Mutating an antibody Fv against Modifier of suppressor tRNAs

The target is Modifier of suppressor tRNAs, or possibly one domain of it: MYDVKRVIEICEEAYEKVEVVDMGNYTKIKTFYTKVCFFDEPCEMVCEYIVGVMESGIVVTRFKDKRMMVFKTIEEFSYWVGA

The starting Fv, with each chain numbered sequentially: VH: EVQLQQSGAELVRAGSSVKMSCKASGYTFTDASMNWVKQRPGQGLEWIGYIFPFNDNIKYNEKFKGKTTLTVDKSSSTAYMQLRSLTSEDSAVYFCARLNLPTFIFGFDYWGQGTTLTVSS VL: DIQMTQTTSSLSASLGDRVTISCRASQDIEDWLNWYQQKPDGTVKLLIYYTTDLHSGVPSRFSGSGSGTDYSLTISNLEQEDIATYFCQQSDDVHRTFGGGTKLEIK

This is the structural model for those sequences.
């Protein structure tokens, strides 16, 4: 059910650019996107995620933020990324 | 308590094979990759590869491809490393070390005690 | 492969001293740098991960610093049990590589 390749594909569809490093039992994903910031200026956003796939689900932490999330399904992860 | 208990010292003849073990306890075996590290006498540490028991994903350092086979037995929470076609260059201490995803440490936070391999001609 | 260099292979110091061990990477490793301690009996323990974070149970006299290609481990108030060899290790790439080690001796 859970597949790191599918997690990466979802990120590639949701972000303008991703950089991926496979570390074995986890994957480092650096995401890049542009949003409208204050003063209606575009600003480039860089977010680093650590993603692991294991029996309990998809574990995601936003690096340096220490917010851990566990998704039971790939569909839940996809919805979260799109939000 | 996390423990990695490695099999005992081995004295083997050049040209033969050896298989050593690393028994894990105190954590969910499938949540961590098991990594293997070589240390020759008076030398530094060299990463051999990992196996991830969740999905049997394996990666070898290219220097050890063809020399090394990594396996696991999930029912006994044990990782194995086989070395083939042994030469004196394979005489070393071999460590197993875990990389546990739920802890978010992203380093080898627990190591086995090491298995000493001596290859005689 | 990312080369990790510890130019000091051995270091002598007195009890109570402050010592610093250096580690250099062949490329920017974005703070993905770990430190390990190997005692004379051969046992290996993680000290510091991600450049500065102390692993559980590690005394606060150990600290890490650095960025980019240059990293350091500092031991304050040196104690007898700190006799060991210290290795840096990068985890920026899946092919983990270690420094050559720095052996610490106490006079």
């Amino acid at each position: 059910m859970y597949d790191v390749k599918r997690v990466i594909e979802i990120c590639e569809e949701a972000y303008e650019k991703v950089e991926v490093v496979d570390m074995g039992n986890y994957t480092k994903i650096k995401t890049f996107y542009t949003k409208v910031c204050f003063f209606d200026e575009p600003c480039e956003m860089v977010c680093e995620y650590i993603v692991g796939v294991m029996e309990s689900g998809i574990v995601v932490t936003r690096f340096k933020d220490k917010r851990m999330m566990v998704f039971k399904t790939i569909e839940e992860f996809s919805y979260w990324v799109g939000a | 308590e996390v423990q990695l208990q490695q099999s005992g010292a081995e004295l083997v003849r050049a040209g033969s094979s050896v298989k050593m073990s690393c028994k894990a306890s105190g954590y969910t075996f499938t949540d961590a990759s098991m990594n293997w590290v070589k240390q020759r006498p008076g030398q530094g540490l060299e990463w051999i590869g990992y196996i991830f028991p969740f999905n049997d994903n394996i990666k070898y350092n290219e220097k050890f491809k063809g020399k090394t086979t990594l396996t696991v037995d999930k029912s006994s929470s044990t990782a194995y490393m086989q070395l083939r076609s042994l030469t004196s260059e394979d005489s070393a201490v071999y460590f197993c070390a875990r990389l546990n995803l739920p802890t978010f440490i992203f380093g080898f936070d627990y190591w086995g005690q090491g298995t000493t391999l001596t290859v005689s001609s | 492969d990312i080369q990790m260099t510890q130019t000091t292979s051995s270091l002598s110091a007195s009890l109570g001293d402050r010592v610093t061990i250096s580690c250099r990477a062949s490329q920017d490793i974005e703070d993905w740098l770990n430190w390990y301690q190997q005692k004379p009996d051969g046992t290996v323990k993680l000290l510091i991960y991600y450049t500065t974070d102390l692993h559980s149970g590690v005394p606060s006299r150990f600290s890490g610093s650095g960025s980019g290609t240059d990293y350091s481990l500092t031991i304050s108030n040196l104690e007898q049990e700190d006799i060991a060899t210290y290795f840096c290790q990068q985890s920026d790439d899946v092919h983990r590589t270690f420094g050559g080690g720095t052996k610490l001796e106490i006079k």

All structures and binding effects here were predicted by computer, and none was measured.

The first mutant had glycine in place of heavy-chain Asn100 and proline in place of heavy-chain Phe106, both in CDR-H3. Predicted affinity stood about level with that of the template (the best design so far, here the starting Fv). Pro106 kept the phenylalanine's contact with target Tyr26 but lost Ile50. Gly100 gained a backbone hydrogen bond to target Asn25 while heavy-chain Leu99 lost its own, so the changes may have evened out.

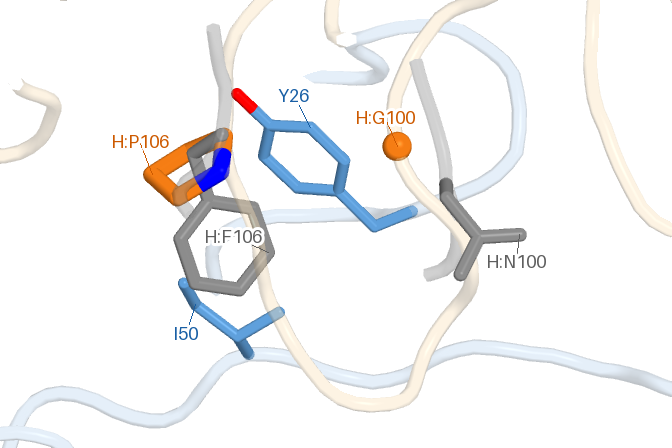
Heavy-chain Pro106 and Gly100 near target Tyr26 and Ile50, with old side chains gray, new ones orange and target residues blue. Each close-up shows one of several predicted models, with close polar atoms joined by dashes; a bond that most other predictions lack is treated as absent in the text.

Alanine in place of heavy-chain Ser33 (CDR-H1), with valine in place of heavy-chain Leu101 (CDR-H3), probably made little difference to binding. Alanine lay against target Asn25 as serine had. Valine held on to target Gly52 and Met54 and traded Tyr26 for Asn25, so the smaller residues covered much the same surface.

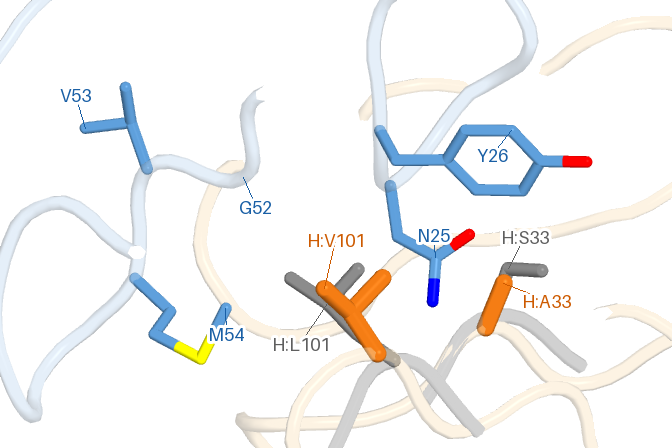
Heavy-chain Val101 and Ala33 with target Asn25, Tyr26, Gly52, Val53 and Met54.

With isoleucine in place of light-chain Arg96 (CDR-L3), predicted affinity stayed about level. The arginine had only grazed target Met23 and Tyr26, and isoleucine made no lasting contact, which suggests that the charge contributed little in this template.

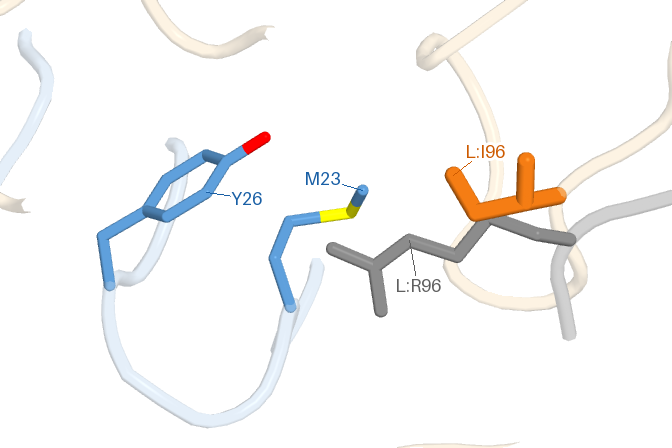
Light-chain Ile96 with target Met23 and Tyr26.

The mutant with asparagine in place of heavy-chain Ser33 and tyrosine in place of heavy-chain Leu99 (CDR-H3) roughly kept the template's predicted binding strength. Asn33 hydrogen-bonded to target Asn25 and to the backbone of Met23 and Asn25. Tyr99 retained leucine's contacts and added a hydrogen bond to target Tyr26, although heavy-chain Phe106 lost touch with that ring. Polar groups give up water to form such bonds, which may explain the lack of a gain.

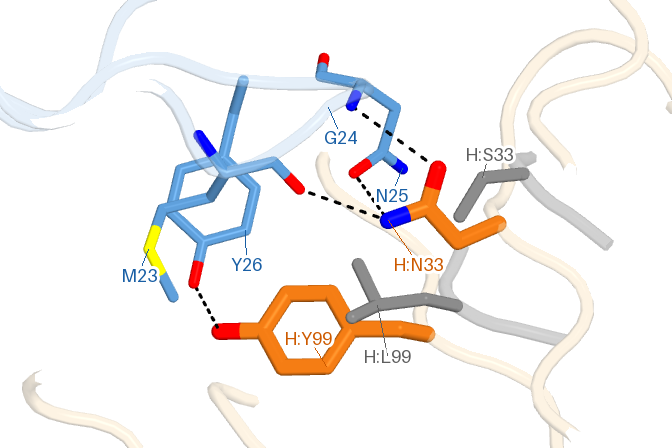
Heavy-chain Asn33 and Tyr99 beside target Met23, Gly24, Asn25 and Tyr26.

Next came tryptophan in place of light-chain Asp93 and leucine in place of light-chain Arg96, both in CDR-L3. The predicted result was weaker binding. Asp93 had only brushed target Met23 and Lys28, and the mutant could not be placed reliably on the target, so contacts do not explain the loss. Since position 96 had accepted isoleucine, the bulky tryptophan was the likelier cause, but it was not tested alone.

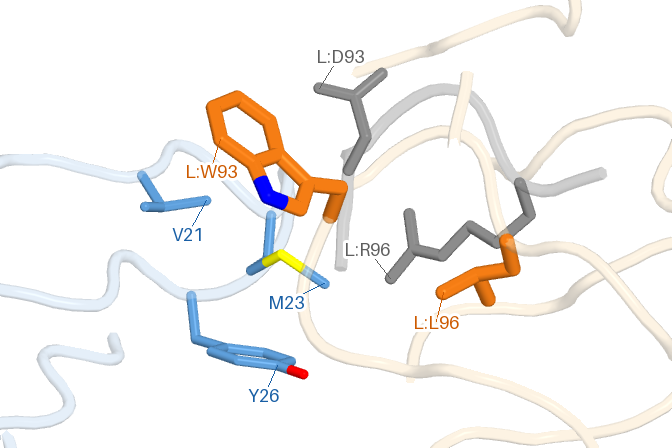
Light-chain Trp93 and Leu96 with target Val21, Met23 and Tyr26.

With alanine in place of heavy-chain Pro102 (CDR-H3) and phenylalanine in place of light-chain Tyr50 (CDR-L2), computed affinity stood close to the template's. Ala102 gave up proline's contact with target Met54 and only skimmed Met68. Phe50, lacking the hydroxyl, stayed against target Phe63 but lost Lys64. Neither lost contact seemed essential.

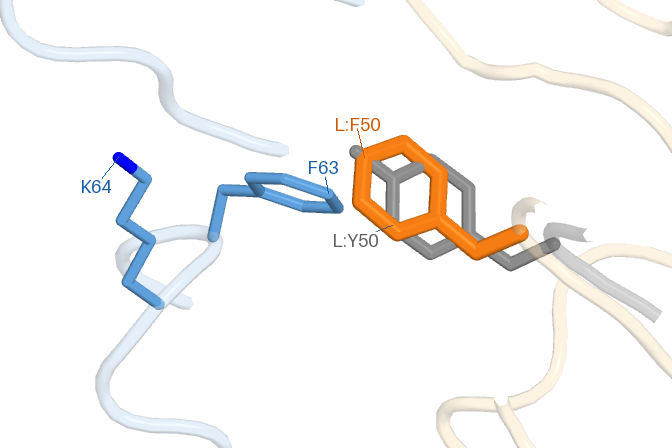
Light-chain Phe50 beside target Phe63 and Lys64.

Glutamate in place of heavy-chain Ser33 probably left binding about the same. It added a hydrogen bond to target Asn25, as did heavy-chain Asn57, but heavy-chain Leu99 lost its backbone bond to that residue. The target loop appeared to swap partners without a net benefit.

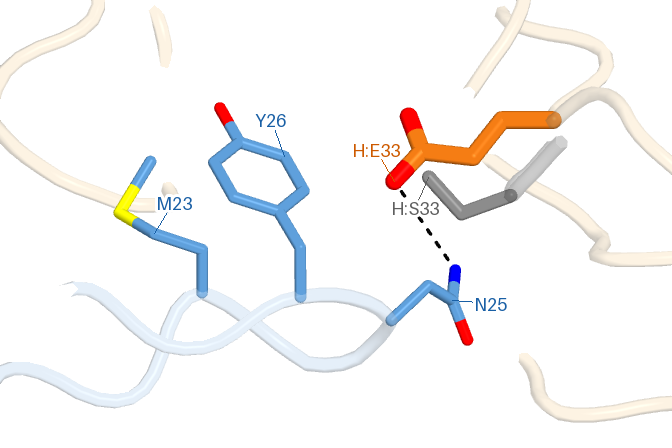
Heavy-chain Glu33 with target Met23, Asn25 and Tyr26.

For the mutant with tyrosine in place of heavy-chain Leu101 and glycine in place of heavy-chain Phe104, both in CDR-H3, predicted affinity held about steady. Phe104 had covered target Val59, Thr61 and Met68, whereas glycine hardly reached Met68. Tyr101 kept leucine's contacts and spread onto target Ile50, Val59 and Thr61, hydrogen-bonding to Thr61 and to the backbone of Ile50 and Thr61. One ring seemed to take over from the other on these largely hydrophobic strands.

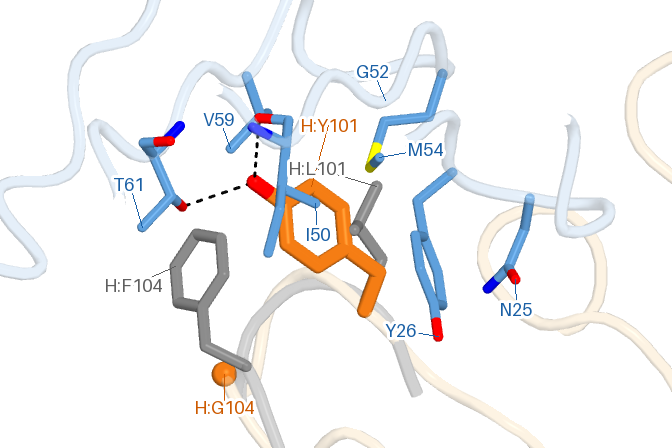
Heavy-chain Tyr101 and Gly104 with target Asn25, Tyr26, Ile50, Gly52, Met54, Val59 and Thr61.

With isoleucine in place of light-chain Trp32 (CDR-L1), the modelled interaction lost strength against the template. Tryptophan had rested against target Lys28, Ile50 and Phe63, and the mutant gave no trustworthy binding position. A broad aromatic ring can cover a lysine's hydrocarbon stem and nearby hydrophobic groups together, which a short branched side chain presumably could not do.

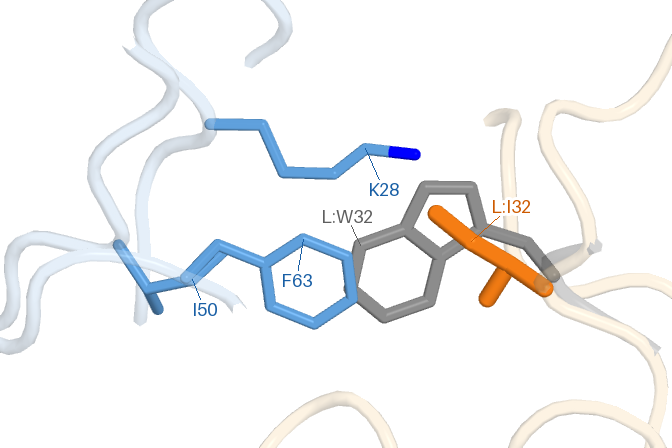
Light-chain Ile32 overlaid on the template's pose, with target Lys28, Ile50 and Phe63.

Another mutant carried alanine in place of heavy-chain Leu101, with no clear net effect on predicted binding. Leucine's contacts with target Tyr26, Gly52 and Met54 disappeared, leaving a faint touch on Asn25. Alongside the valine and tyrosine results, this suggested a position that tolerates very different sizes.

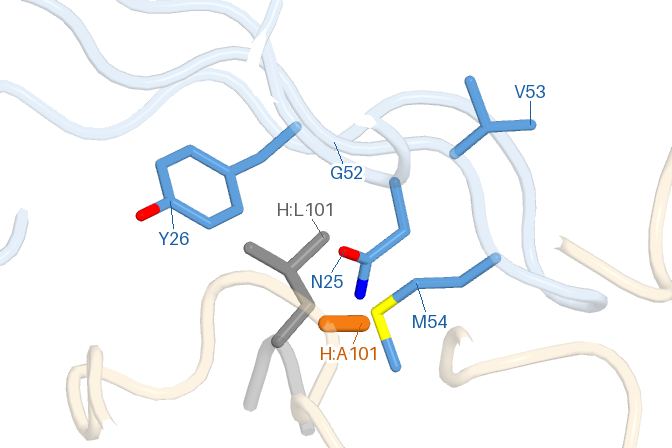
Heavy-chain Ala101 with target Asn25, Tyr26, Gly52, Val53 and Met54.

With arginine in place of heavy-chain Ser33 and aspartate in place of heavy-chain Tyr50 (CDR-H2), predicted affinity stood far below the template's. The original residues had lain against target Asn25 and Gly24 respectively, and no dependable arrangement emerged for the mutant. Position 33 had accepted alanine, asparagine and glutamate, but arginine is longer and positively charged. It may have crowded the loop, or replacing the Tyr50 ring with a charge may have removed needed support.

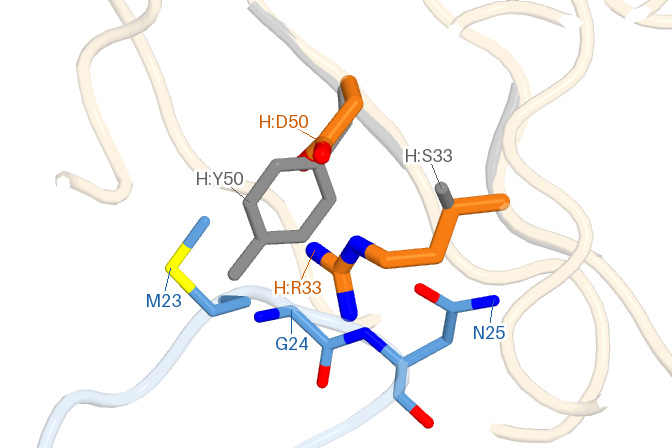
Heavy-chain Arg33 and Asp50 overlaid on the template's pose, with target Met23, Gly24 and Asn25.

Alanine in place of heavy-chain Leu99, with proline in place of light-chain Arg96, probably impaired binding. Leu99 had sat against target Tyr26 and bonded through its backbone to Asn25, while the mutant's placement was too uncertain to read contacts from. Position 99, which had accepted tyrosine, may need bulk, or proline may have distorted CDR-L3.

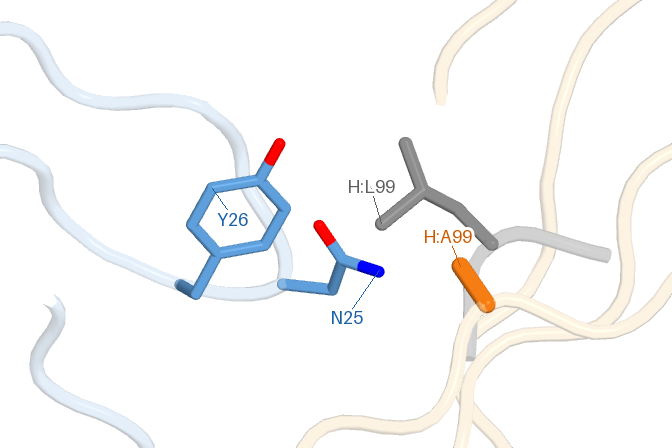
Heavy-chain Ala99 with target Asn25 and Tyr26.

With asparagine in place of heavy-chain Phe54 (CDR-H2) and glutamate in place of light-chain Asp93, computed affinity stayed about level. Phenylalanine's contacts with target Val53, Met54 and Glu55 became marginal with asparagine, and Glu93 remained peripheral near target Met23. The contacts do not explain why losing the ring cost so little.

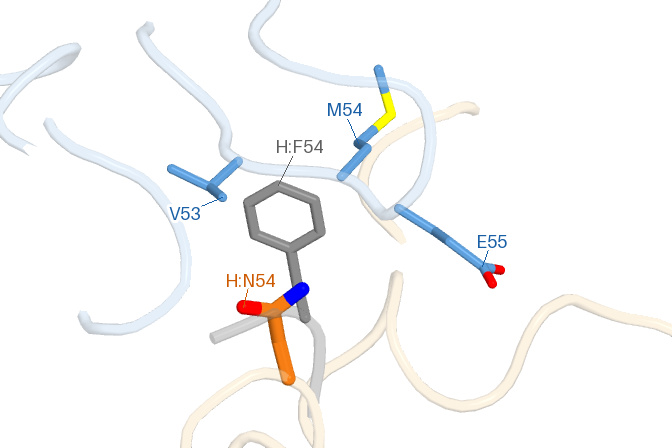
Heavy-chain Asn54 with target Val53, Met54 and Glu55.

With tyrosine in place of heavy-chain Phe52 (CDR-H2), the modelled interaction gained strength over the template. The ring stayed against target Asn25, and its new hydroxyl hydrogen-bonded to the backbone of Val53 in a target strand. The gain likely came from adding that bond without sacrificing existing packing. This mutant became the template.

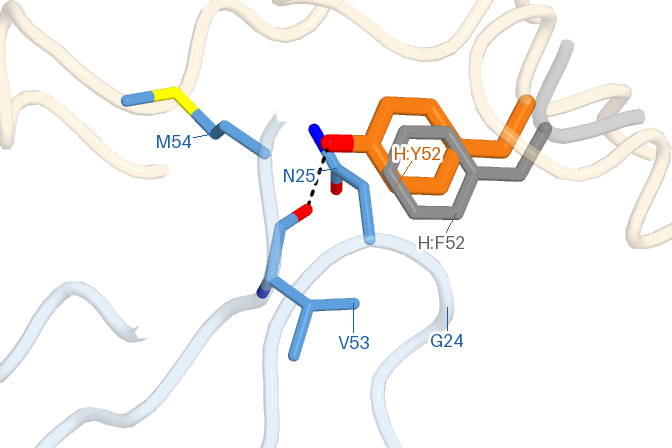
Heavy-chain Tyr52 with target Gly24, Asn25, Val53 and Met54.

The next mutant had leucine in place of heavy-chain Phe106 and glutamate in place of light-chain Tyr49, a framework residue. Predicted binding was enhanced. Leu106 kept contact with both target Tyr26 and Ile50, while heavy-chain Leu101 newly reached Val59 and heavy-chain Phe104 reached Ile50, perhaps because the smaller residue let CDR-H3 settle closer. Tyr49 had only grazed target Lys66, and Glu49 made no persistent contact, though a longer-range attraction to that lysine was possible. Neither mutation could be credited separately, and both were carried into the template.

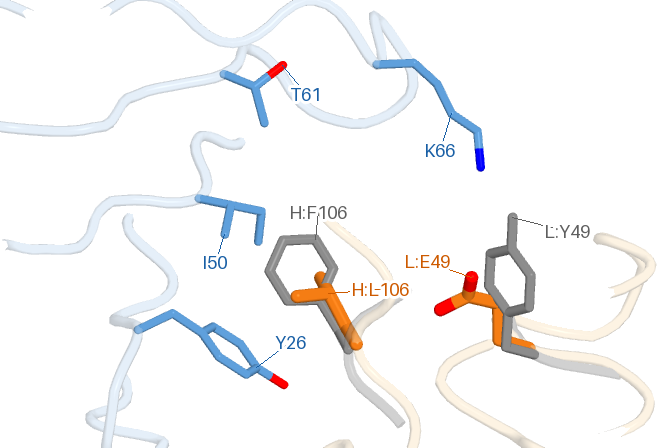
Heavy-chain Leu106 and light-chain Glu49 with target Tyr26, Ile50, Thr61 and Lys66.

With tyrosine in place of heavy-chain Phe54 and glutamate in place of light-chain Ser91 (CDR-L3), predicted affinity stood above the template's. Tyr54 kept the contacts with target Val53, Met54 and Glu55, and extended to the target's N-terminus, touching Met1 and hydrogen-bonding to the Tyr2 backbone. Glu91 preserved serine's backbone bond to target Lys28, and added contact with Met23 and a hydrogen bond to Tyr26. Together these apparently outweighed the loss of the salt bridge between light-chain Asp92 and target Lys28. Both mutations were kept.

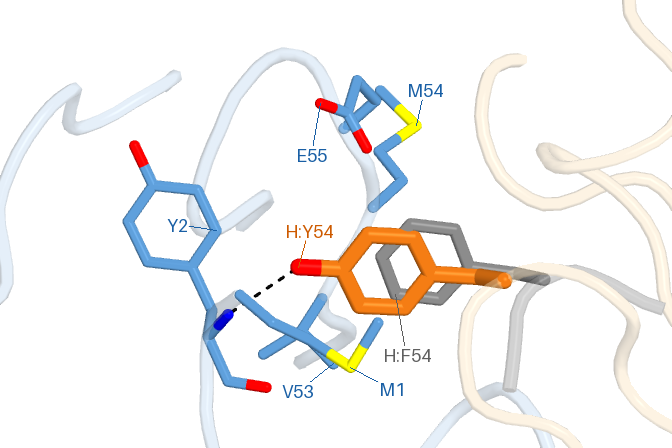
Heavy-chain Tyr54 with target Met1, Tyr2, Val53, Met54 and Glu55.

That mutant was the best overall, combining heavy-chain Tyr52, Tyr54 and Leu106 with light-chain Glu49 and Glu91. It was predicted to bind far better than the starting Fv, with moderate confidence in the modelled interface.

Its sequence: VH: EVQLQQSGAELVRAGSSVKMSCKASGYTFTDASMNWVKQRPGQGLEWIGYIYPYNDNIKYNEKFKGKTTLTVDKSSSTAYMQLRSLTSEDSAVYFCARLNLPTFILGFDYWGQGTTLTVSS VL: DIQMTQTTSSLSASLGDRVTISCRASQDIEDWLNWYQQKPDGTVKLLIEYTTDLHSGVPSRFSGSGSGTDYSLTISNLEQEDIATYFCQQEDDVHRTFGGGTKLEIK

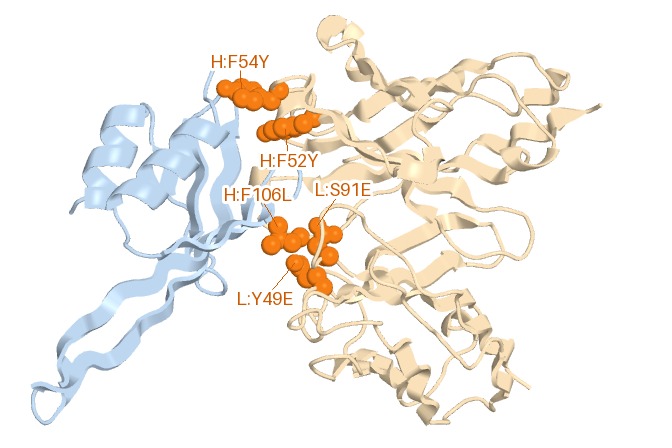
The whole final complex, with the target pale blue, the Fv pale orange and side chains that differ from the start as orange spheres.

On this target, the predictions favor hydrophobic cover of the strands around Ile50, Val59 and Thr61. Light-chain Trp32 should stay against target Lys28, Ile50 and Phe63, with a CDR-H3 ring such as heavy-chain Phe104 over Val59 and Thr61. Leucines at heavy-chain 99 and 106 suit target Tyr26, and heavy-chain Tyr50 is best left against Gly24.

The predictions also favor polar groups that reach new partners while preserving packing. Tyrosines at heavy-chain 52 and 54 reached the target backbone at Val53 and Tyr2, and light-chain Glu91 reached target Tyr26, although only Tyr52 was tested alone. Extra hydrogen bonds from heavy-chain 33 to target Asn25 brought no predicted gain, and heavy-chain 101 was permissive.

The clearest change to avoid is replacing light-chain Trp32 with a smaller aliphatic residue like isoleucine. The predictions also went against heavy-chain Arg33 with Asp50, light-chain Trp93 with Leu96, and heavy-chain Ala99 with light-chain Pro96, all near the target's Met23 to Tyr26 loop, without showing which member of each pair was responsible.